# Nanobody changes against a phage tail terminator-like protein

The target is a phage tail terminator-like protein from Chromobacterium.

Target sequence: MAIRRALESRLLAWADARELPVAWEAVAFTPPAGAYLKVFLMPAEPVNMDLDSGIREYGLFQVSICTPSGVGPQQAESLADELRDVFAVDEVIGPVRISKTPYRSPGLPSDTHFIVPVTIRYSTI

Starting nanobody (both chains are numbered sequentially): QVQLVESGGGLVQPGGSLRLSCVASGFTISDGNMNWFRQAPGKEREFVAGVTAFDDYKYYADSVKGRFTVSRDDAKNTVYLQMNSLKPEDTGVYYCKRDDVEVFSDLWGQGTQVTVSS

Predicted starting complex, target first:
């Protein structure tokens, strides 16, 4: 089915098991006081494979880990490590394969939360 | 017209086994994540196990790992929960839930009672 649904469904499985709320792209969400995730999908321009009907789609699935500010980065770093395993390189998720080990960006402060973006690269199989 | 119906609950002794079924009507079960939750008297509903849409990735609460197995039969539009090595703390009403990231309101079944008692 759709790339978005496959990636978001896998993330939801992990989030449900940890009782983490998820701010889905373009959906109304009120951040809680505790930890939560924020997600968006950045598709890249499709590539023709110069075969009969082959089109390769690829892109980034970004999961921002948001933990309460003022208590240090350890919760966000621990969750990022777990997320790296959920979307491990070469993992097949519906119509896509994870093409690189997820990258954790430097944390970003905000008024209420410390934010660690995790970038997950994928391509169609 | 859309519904989930759980069955297979009952009274069982500690160490026993039960298999729960959740039959879906009005939609295709493999298009969303299918989860099991349970609620003990006086407590909040808690996640137990689930299986992802599209592929067969299974996930479990720490308290049930190694004892419970979730599975999905697309031909019967049914999700199962095999519960082995049951403990008194597994007692509660077990609910089947469909999660869909595109839409809204949660779809829950009515629940089936599981009682683990000596």
């Amino acid at each position: 089915m759709a790339i978005r649904r496959a990636l978001e469904s896998r993330l939801l499985a992990w989030a449900d098991a940890r009782e983490l709320p998820v701010a889905w792209e373009a959906v109304a969400f009120t951040p809680p006081a505790g930890a939560y995730l924020k997600v968006f999908l950045m598709p890249a321009e499709p590539v023709n494979m110069d075969l009969d009907s082959g089109i390769r789609e690829y892109g980034l699935f970004q999961v921002s880990i948001c933990t309460p500010s003022g208590v240090g980065p350890q919760q966000a770093e621990s969750l990022a490590d777990e997320l790296r395993d959920v979307f491990a390189v070469d993992e097949v998720i519906g119509p896509v394969r994870i093409s690189k080990t997820p990258y954790r960006s430097p944390g970003l402060p905000s008024d209420t939360h410390f934010i660690v973006p995790v970038t997950i690269r994928y391509s169609t199989i | 017209q859309v519904q989930l119906v759980e069955s297979g609950g009952g009274l069982v002794q500690p160490g026993g086994s039960l298999r729960l079924s959740c039959v879906a009507s009005g939609f295709t079960i493999s298009d969303g994540n299918m989860n099991w939750f349970r609620q003990a008297p006086g407590k909040e509903r808690e996640f137990v196990a689930g299986v992802t849409a599209f592929d067969d990735y299974k996930y479990y609460a720490d308290s049930v790992k190694g004892r419970f197995t979730v599975s999905r039969d697309d031909a019967k539009n049914t999700v199962y929960l095999q519960m082995n090595s049951l403990k008194p703390e597994d007692t509660g009403v077990y609910y089947c839930k469909r999660d869909d990231v595109e839409v809204f309101s949660d779809l829950w079944g009515q629940g089936t009672q599981v009682t683990v008692s000596s």

All structures and effects here are computed, with each effect resting on how a modelled interface is rated rather than on an experiment.

## D55L + D100N

In the nanobody's CDR2, Asp55 forms a salt bridge with target Arg10 and a hydrogen bond to the Gly94 backbone. In CDR3, Asp100 pairs with target Arg5.

The mutant underperforms the start in silico and is dropped. It cannot be placed reliably on the target. Losing acidic partners for the arginines is a plausible cause, though neither change is tested alone.

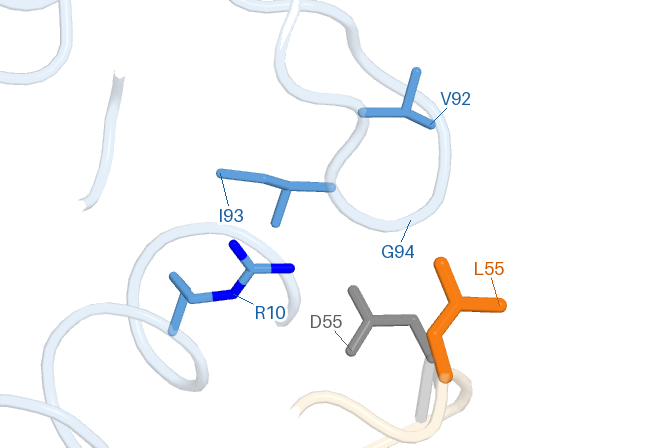
D55L, laid onto the earlier design's pose near target Arg10 and Gly94, with the old side chain gray, the new one orange and target residues blue. Throughout, dashed lines are the polar contacts of just the one model drawn; the discussion ignores those that don't recur across predictions.

## Y59F

Tyr59 in CDR2 rests against Ala13 on a target helix.

Predicted affinity is higher, and this becomes the working design. Phe59 keeps Ala13 and also reaches target Trp14, Ala17 and Val86. Burying a hydroxyl without a partner is costly, so removing it probably lets the ring settle into this nonpolar patch.

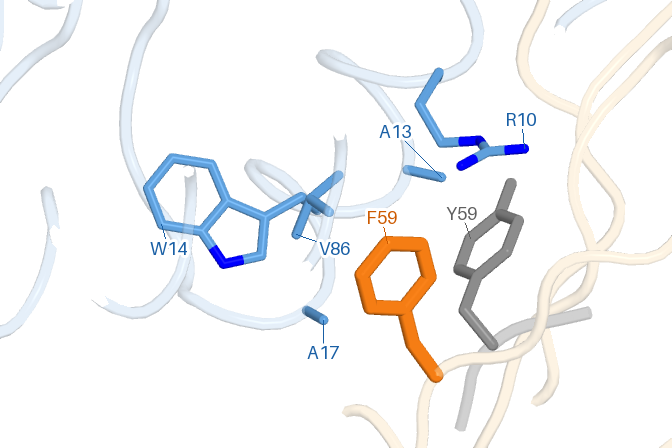
Y59F with target Ala13, Trp14, Ala17 and Val86.

## D99E + V103I

Both positions are in CDR3. Asp99 touches target Leu12 and sits near the like-charged Asp16, while Val103 has no consistent contact.

The pair is predicted to be harmless but no help, and is not kept. Glu99 has the same neighbors and the same apparent repulsion, and Ile103 stays off the target. A new salt bridge from binder Lys97 to target Asp16 brings no net benefit.

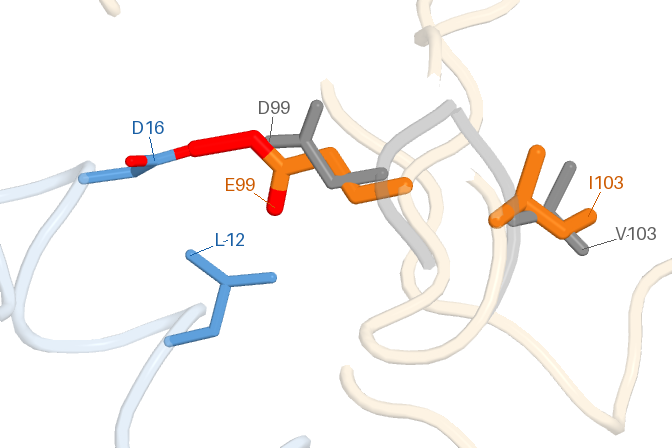
D99E + V103I with target Leu12 and Asp16.

## F54Y

Phe54 in CDR2 lies against target Arg5, Ala6 and Ser9.

Predicted affinity hardly moves, so Phe54 stays. Tyrosine keeps Arg5 and Ala6 and adds a hydrogen bond to Arg5, but loses Ser9, which may amount to an even trade.

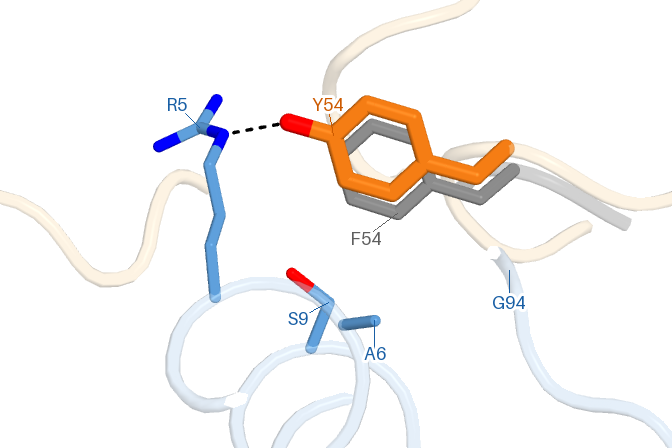
F54Y with target Arg5, Ala6 and Ser9.

## Y57R

Tyr57 in CDR2 contacts target Arg10 and Val86 and hydrogen-bonds to the Asp85 backbone.

This change is predicted to destabilize the complex severely and is discarded. With no dependable model of the bound mutant, the cause is uncertain. The broad guanidinium group may be hard to accommodate beside that of Arg10.

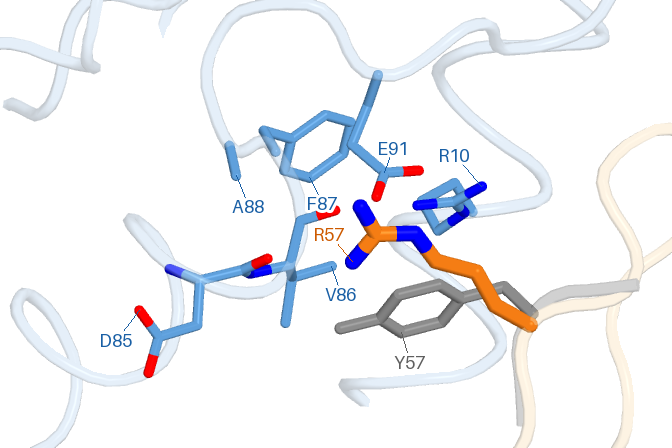
Y57R, laid onto the earlier design's pose near target Arg10, Asp85 and Val86.

## D99Y + D100G

Binder Asp99 sits by target Leu12 and Asp16, and Asp100 makes its salt bridge to Arg5.

Predicted affinity is far lower, and the working design stands. The binding mode becomes uncertain. Tyrosine may crowd the helix, or glycine may loosen the loop while giving up the salt bridge. Both mutants lacking Asp100 have fared poorly, but each carries a second change.

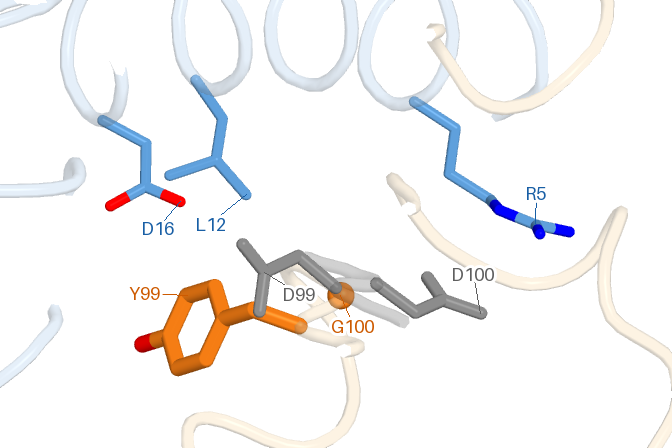
D99Y + D100G with target Arg5, Leu12 and Asp16.

## D99G + F104Y

Asp99 still faces target Leu12 and Asp16. Phe104, further along CDR3, has no lasting contact with the target.

The mutant outperforms the working design in silico and replaces it. Gly99 only grazes Leu12, Tyr104 stays clear of the target, and binder Arg98 is no longer close to target Arg5. Relief of the repulsion with Asp16 is a reasonable inference, since Glu99 retained the charge and gave no gain, but a contribution from F104Y cannot be excluded.

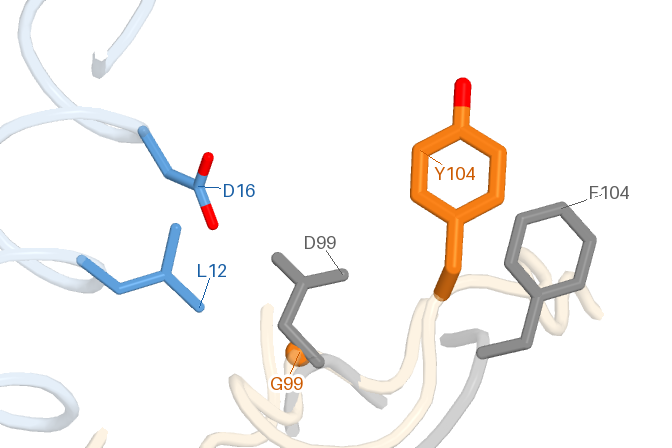
D99G + F104Y with target Leu12 and Asp16.

## F59Y

This change restores the hydroxyl on binder Phe59, whose ring covers target Ala13, Trp14, Ala17 and Val86.

It is predicted to be harmful, so Phe59 stays. Tyr59 retains only Ala13, and the salt bridge from binder Glu102 to target Arg5 also disappears. Seeing the same preference in a second background supports the idea that this patch suits a wholly nonpolar ring.

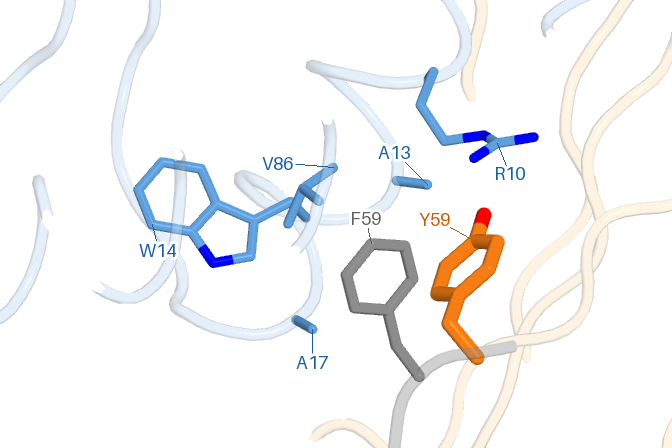
F59Y with target Ala13, Trp14, Ala17 and Val86.

## Y57Q + F59Y

In the working design, Tyr57 leans on target Arg10 and Phe59 occupies the nonpolar patch.

Predicted affinity is lower, and neither change is kept. Gln57 just brushes Arg10, and Tyr59 reaches only Ala13 and Ala17, although framework Phe47 gains a backbone hydrogen bond to target Glu19. F59Y is already unfavorable alone, so this says little about glutamine.

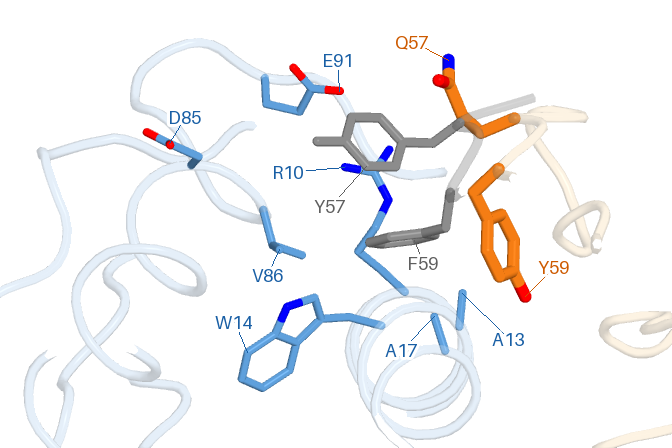
Y57Q + F59Y with target Arg10, Ala13, Trp14, Ala17 and Val86.

## F54P

The ring of binder Phe54 covers the helix at target Arg5, Ala6 and Ser9.

The mutant underperforms in silico and is set aside. Pro54 loses those contacts and makes only a glancing one with target Gly94. Proline probably lacks the reach of an aromatic ring, and its restricted backbone may also reshape CDR2.

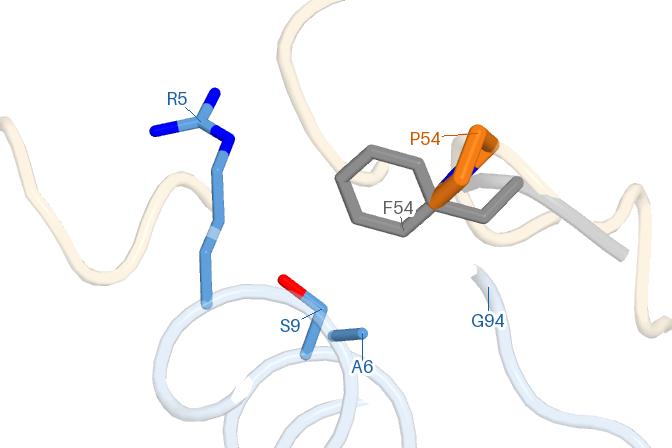
F54P with target Arg5, Ala6, Ser9 and Gly94.

## N33F + N35L

In CDR1, Asn33 hydrogen-bonds to the backbone of target Ser9, and Asn35 to target Asp16.

Together the changes are predicted to be very harmful, and both asparagines stay. Phe33 presses against Leu12, Ala13 and Asp16, and Leu35 against Asp16. Binder Arg45 gains a salt bridge to target Glu19, but binder Asp31 loses its backbone hydrogen bond to Arg5, and Phe59 leaves Trp14 and Val86. The pair likely shifts the binder while surrounding a carboxylate with groups that cannot hydrogen-bond to it.

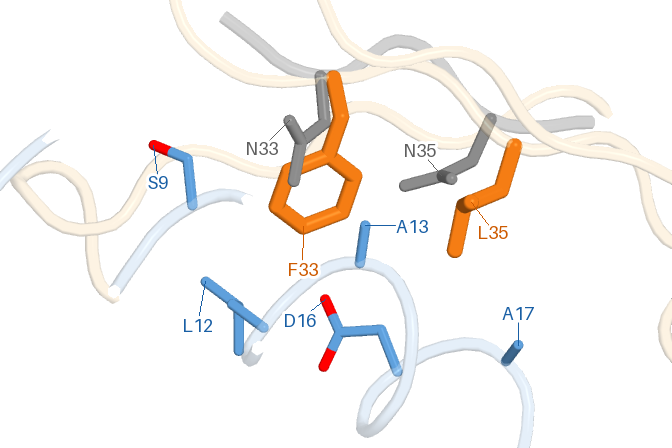
N33F + N35L with target Ser9, Leu12, Ala13 and Asp16.

## F54Y + Y57K

Within CDR2, Phe54 contacts target Arg5, Ala6 and Ser9, while Tyr57 contacts Arg10.

This pair is predicted to stabilize the complex and becomes the working design. Tyr54 lies against target Ala6, Ile93 and Gly94. Lys57 runs along Arg10 and Val86, hydrogen-bonds to the Asp85 backbone and forms a salt bridge with Glu91 on a target strand. Elsewhere, binder Asn33 gains Ala13, Phe47 makes a backbone hydrogen bond to Glu19, and Arg98 is near Arg5 again.

The Glu91 bridge may outweigh lysine's like charge with Arg10. F54Y alone made no difference in an earlier background, which points toward Lys57, but the two could cooperate. Positive charge alone cannot explain the poor Arg57 result, so lysine's slimmer tip may matter.

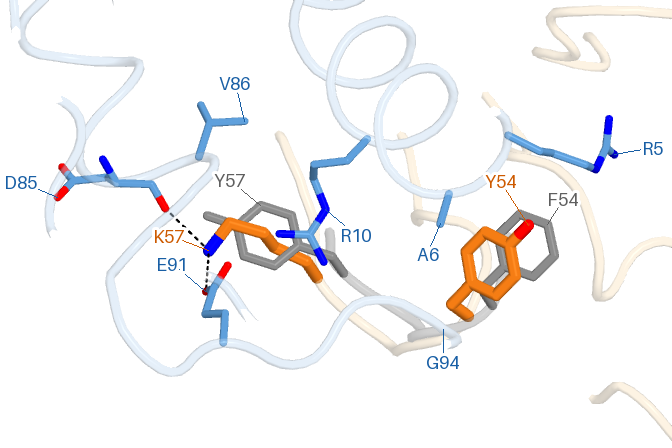
F54Y + Y57K with target Ala6, Arg10, Asp85, Val86, Glu91 and Gly94.

## E102D

Glu102 in CDR3 forms a salt bridge with target Arg5.

Predicted affinity is about the same, and Glu102 is retained. The shorter Asp102 has no steady contact. Binder Asn33 and Asp100 gain hydrogen bonds to target Ser9, while Asn33 loses Ala13 and Tyr54 loses Ala6 and Ile93. The bridge seems dispensable, perhaps because Asp100 also pairs with Arg5.

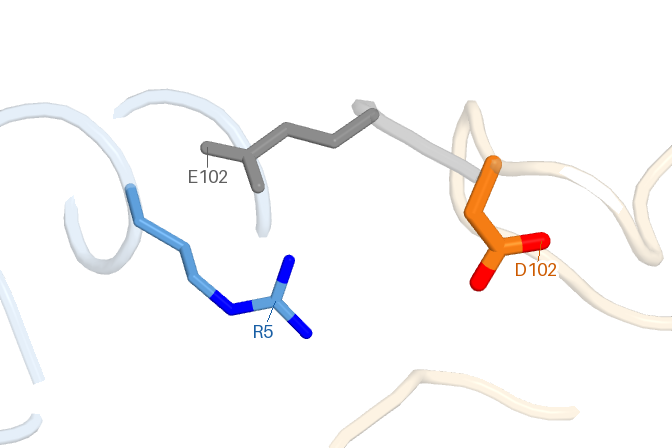
E102D with target Arg5.

## T52V

Thr52 in CDR2 makes only light contact with target Arg10 and Ala13.

Swapping its hydroxyl for a methyl is predicted to destabilize the complex, so threonine stays. Val52 sits against Ser9 and Arg10. Binder Asn33 trades Ala13 for Ser9, Tyr54 trades Ala6 and Ile93 for Arg5, and Lys97 pairs with target Asp16. These shifts do not clearly explain the loss, though a nonpolar group may suit the polar surroundings less well.

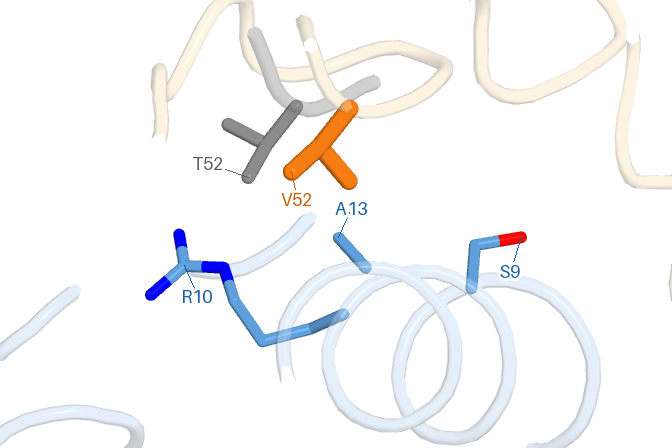
T52V with target Ser9, Arg10 and Ala13.

## G99S

Binder Gly99 only skims target Leu12 and Asp16.

The mutant performs on a par with the working design in silico and is not adopted. Ser99 contacts Leu12 and hydrogen-bonds to Asp16, while binder Tyr54 gains a hydrogen bond to Arg5 and Val101 also touches Arg5. Being small and uncharged may matter more here than adding contacts.

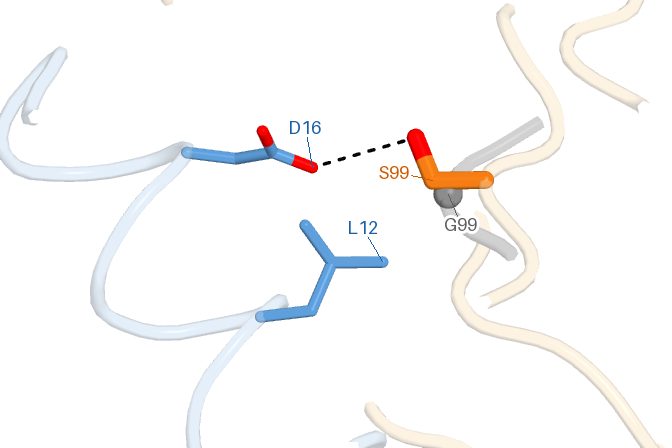
G99S with target Leu12 and Asp16.

## R98G

Arg98 in CDR3 sits close to the like-charged target Arg5.

Predicted affinity is lower with glycine, so Arg98 remains. Gly98 has no regular target contact, and binder Tyr54 loses Ala6 and Ile93. Removing an apparent repulsion does not account for this result. Arginine may support the shape of CDR3, which glycine would make more flexible.

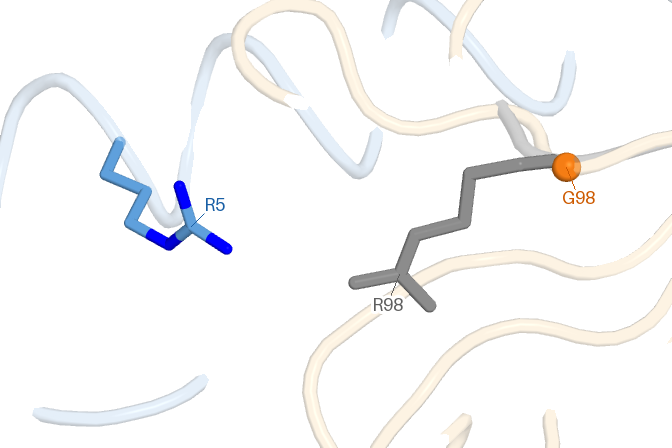
R98G with target Arg5.

## The final design

The best design carries F54Y + Y57K + Y59F + D99G + F104Y. It outperforms the start by a wide margin in silico, and its interface is predicted with confidence.

Final sequence: QVQLVESGGGLVQPGGSLRLSCVASGFTISDGNMNWFRQAPGKEREFVAGVTAYDDKKFYADSVKGRFTVSRDDAKNTVYLQMNSLKPEDTGVYYCKRGDVEVYSDLWGQGTQVTVSS

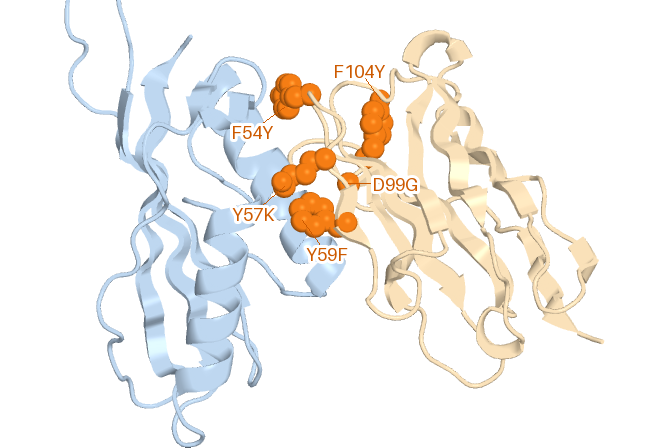
The final complex, with the target pale blue, the binder pale orange and side chains that differ from the start as orange spheres.

## What this target wants from a binder

The predictions favor nonpolar contacts along the target helix from Arg5 to Ala17, with polar partners for its charged residues. The clearest preference is phenylalanine over tyrosine at binder position 59, facing target Ala13, Trp14, Ala17 and Val86. Position 54 suits either of those rings, and Val101 covers target Glu8, Leu12 and Trp24. Lys57, alongside Tyr54, is favored and reaches target Glu91.

Binder Asp55 and Asp100 supply acidic partners for target Arg10 and Arg5, and Asn33 and Asn35 supply hydrogen bonds to Ser9 and Asp16. All four look worth keeping, though they were changed only in pairs. Position 99 appears to suit a small, uncharged residue beside Asp16, while the Glu102 salt bridge seems optional.

The predictions argue against Val52, Pro54, Arg57 and Gly98 in the binder, and against replacing the two CDR1 asparagines with hydrophobic residues.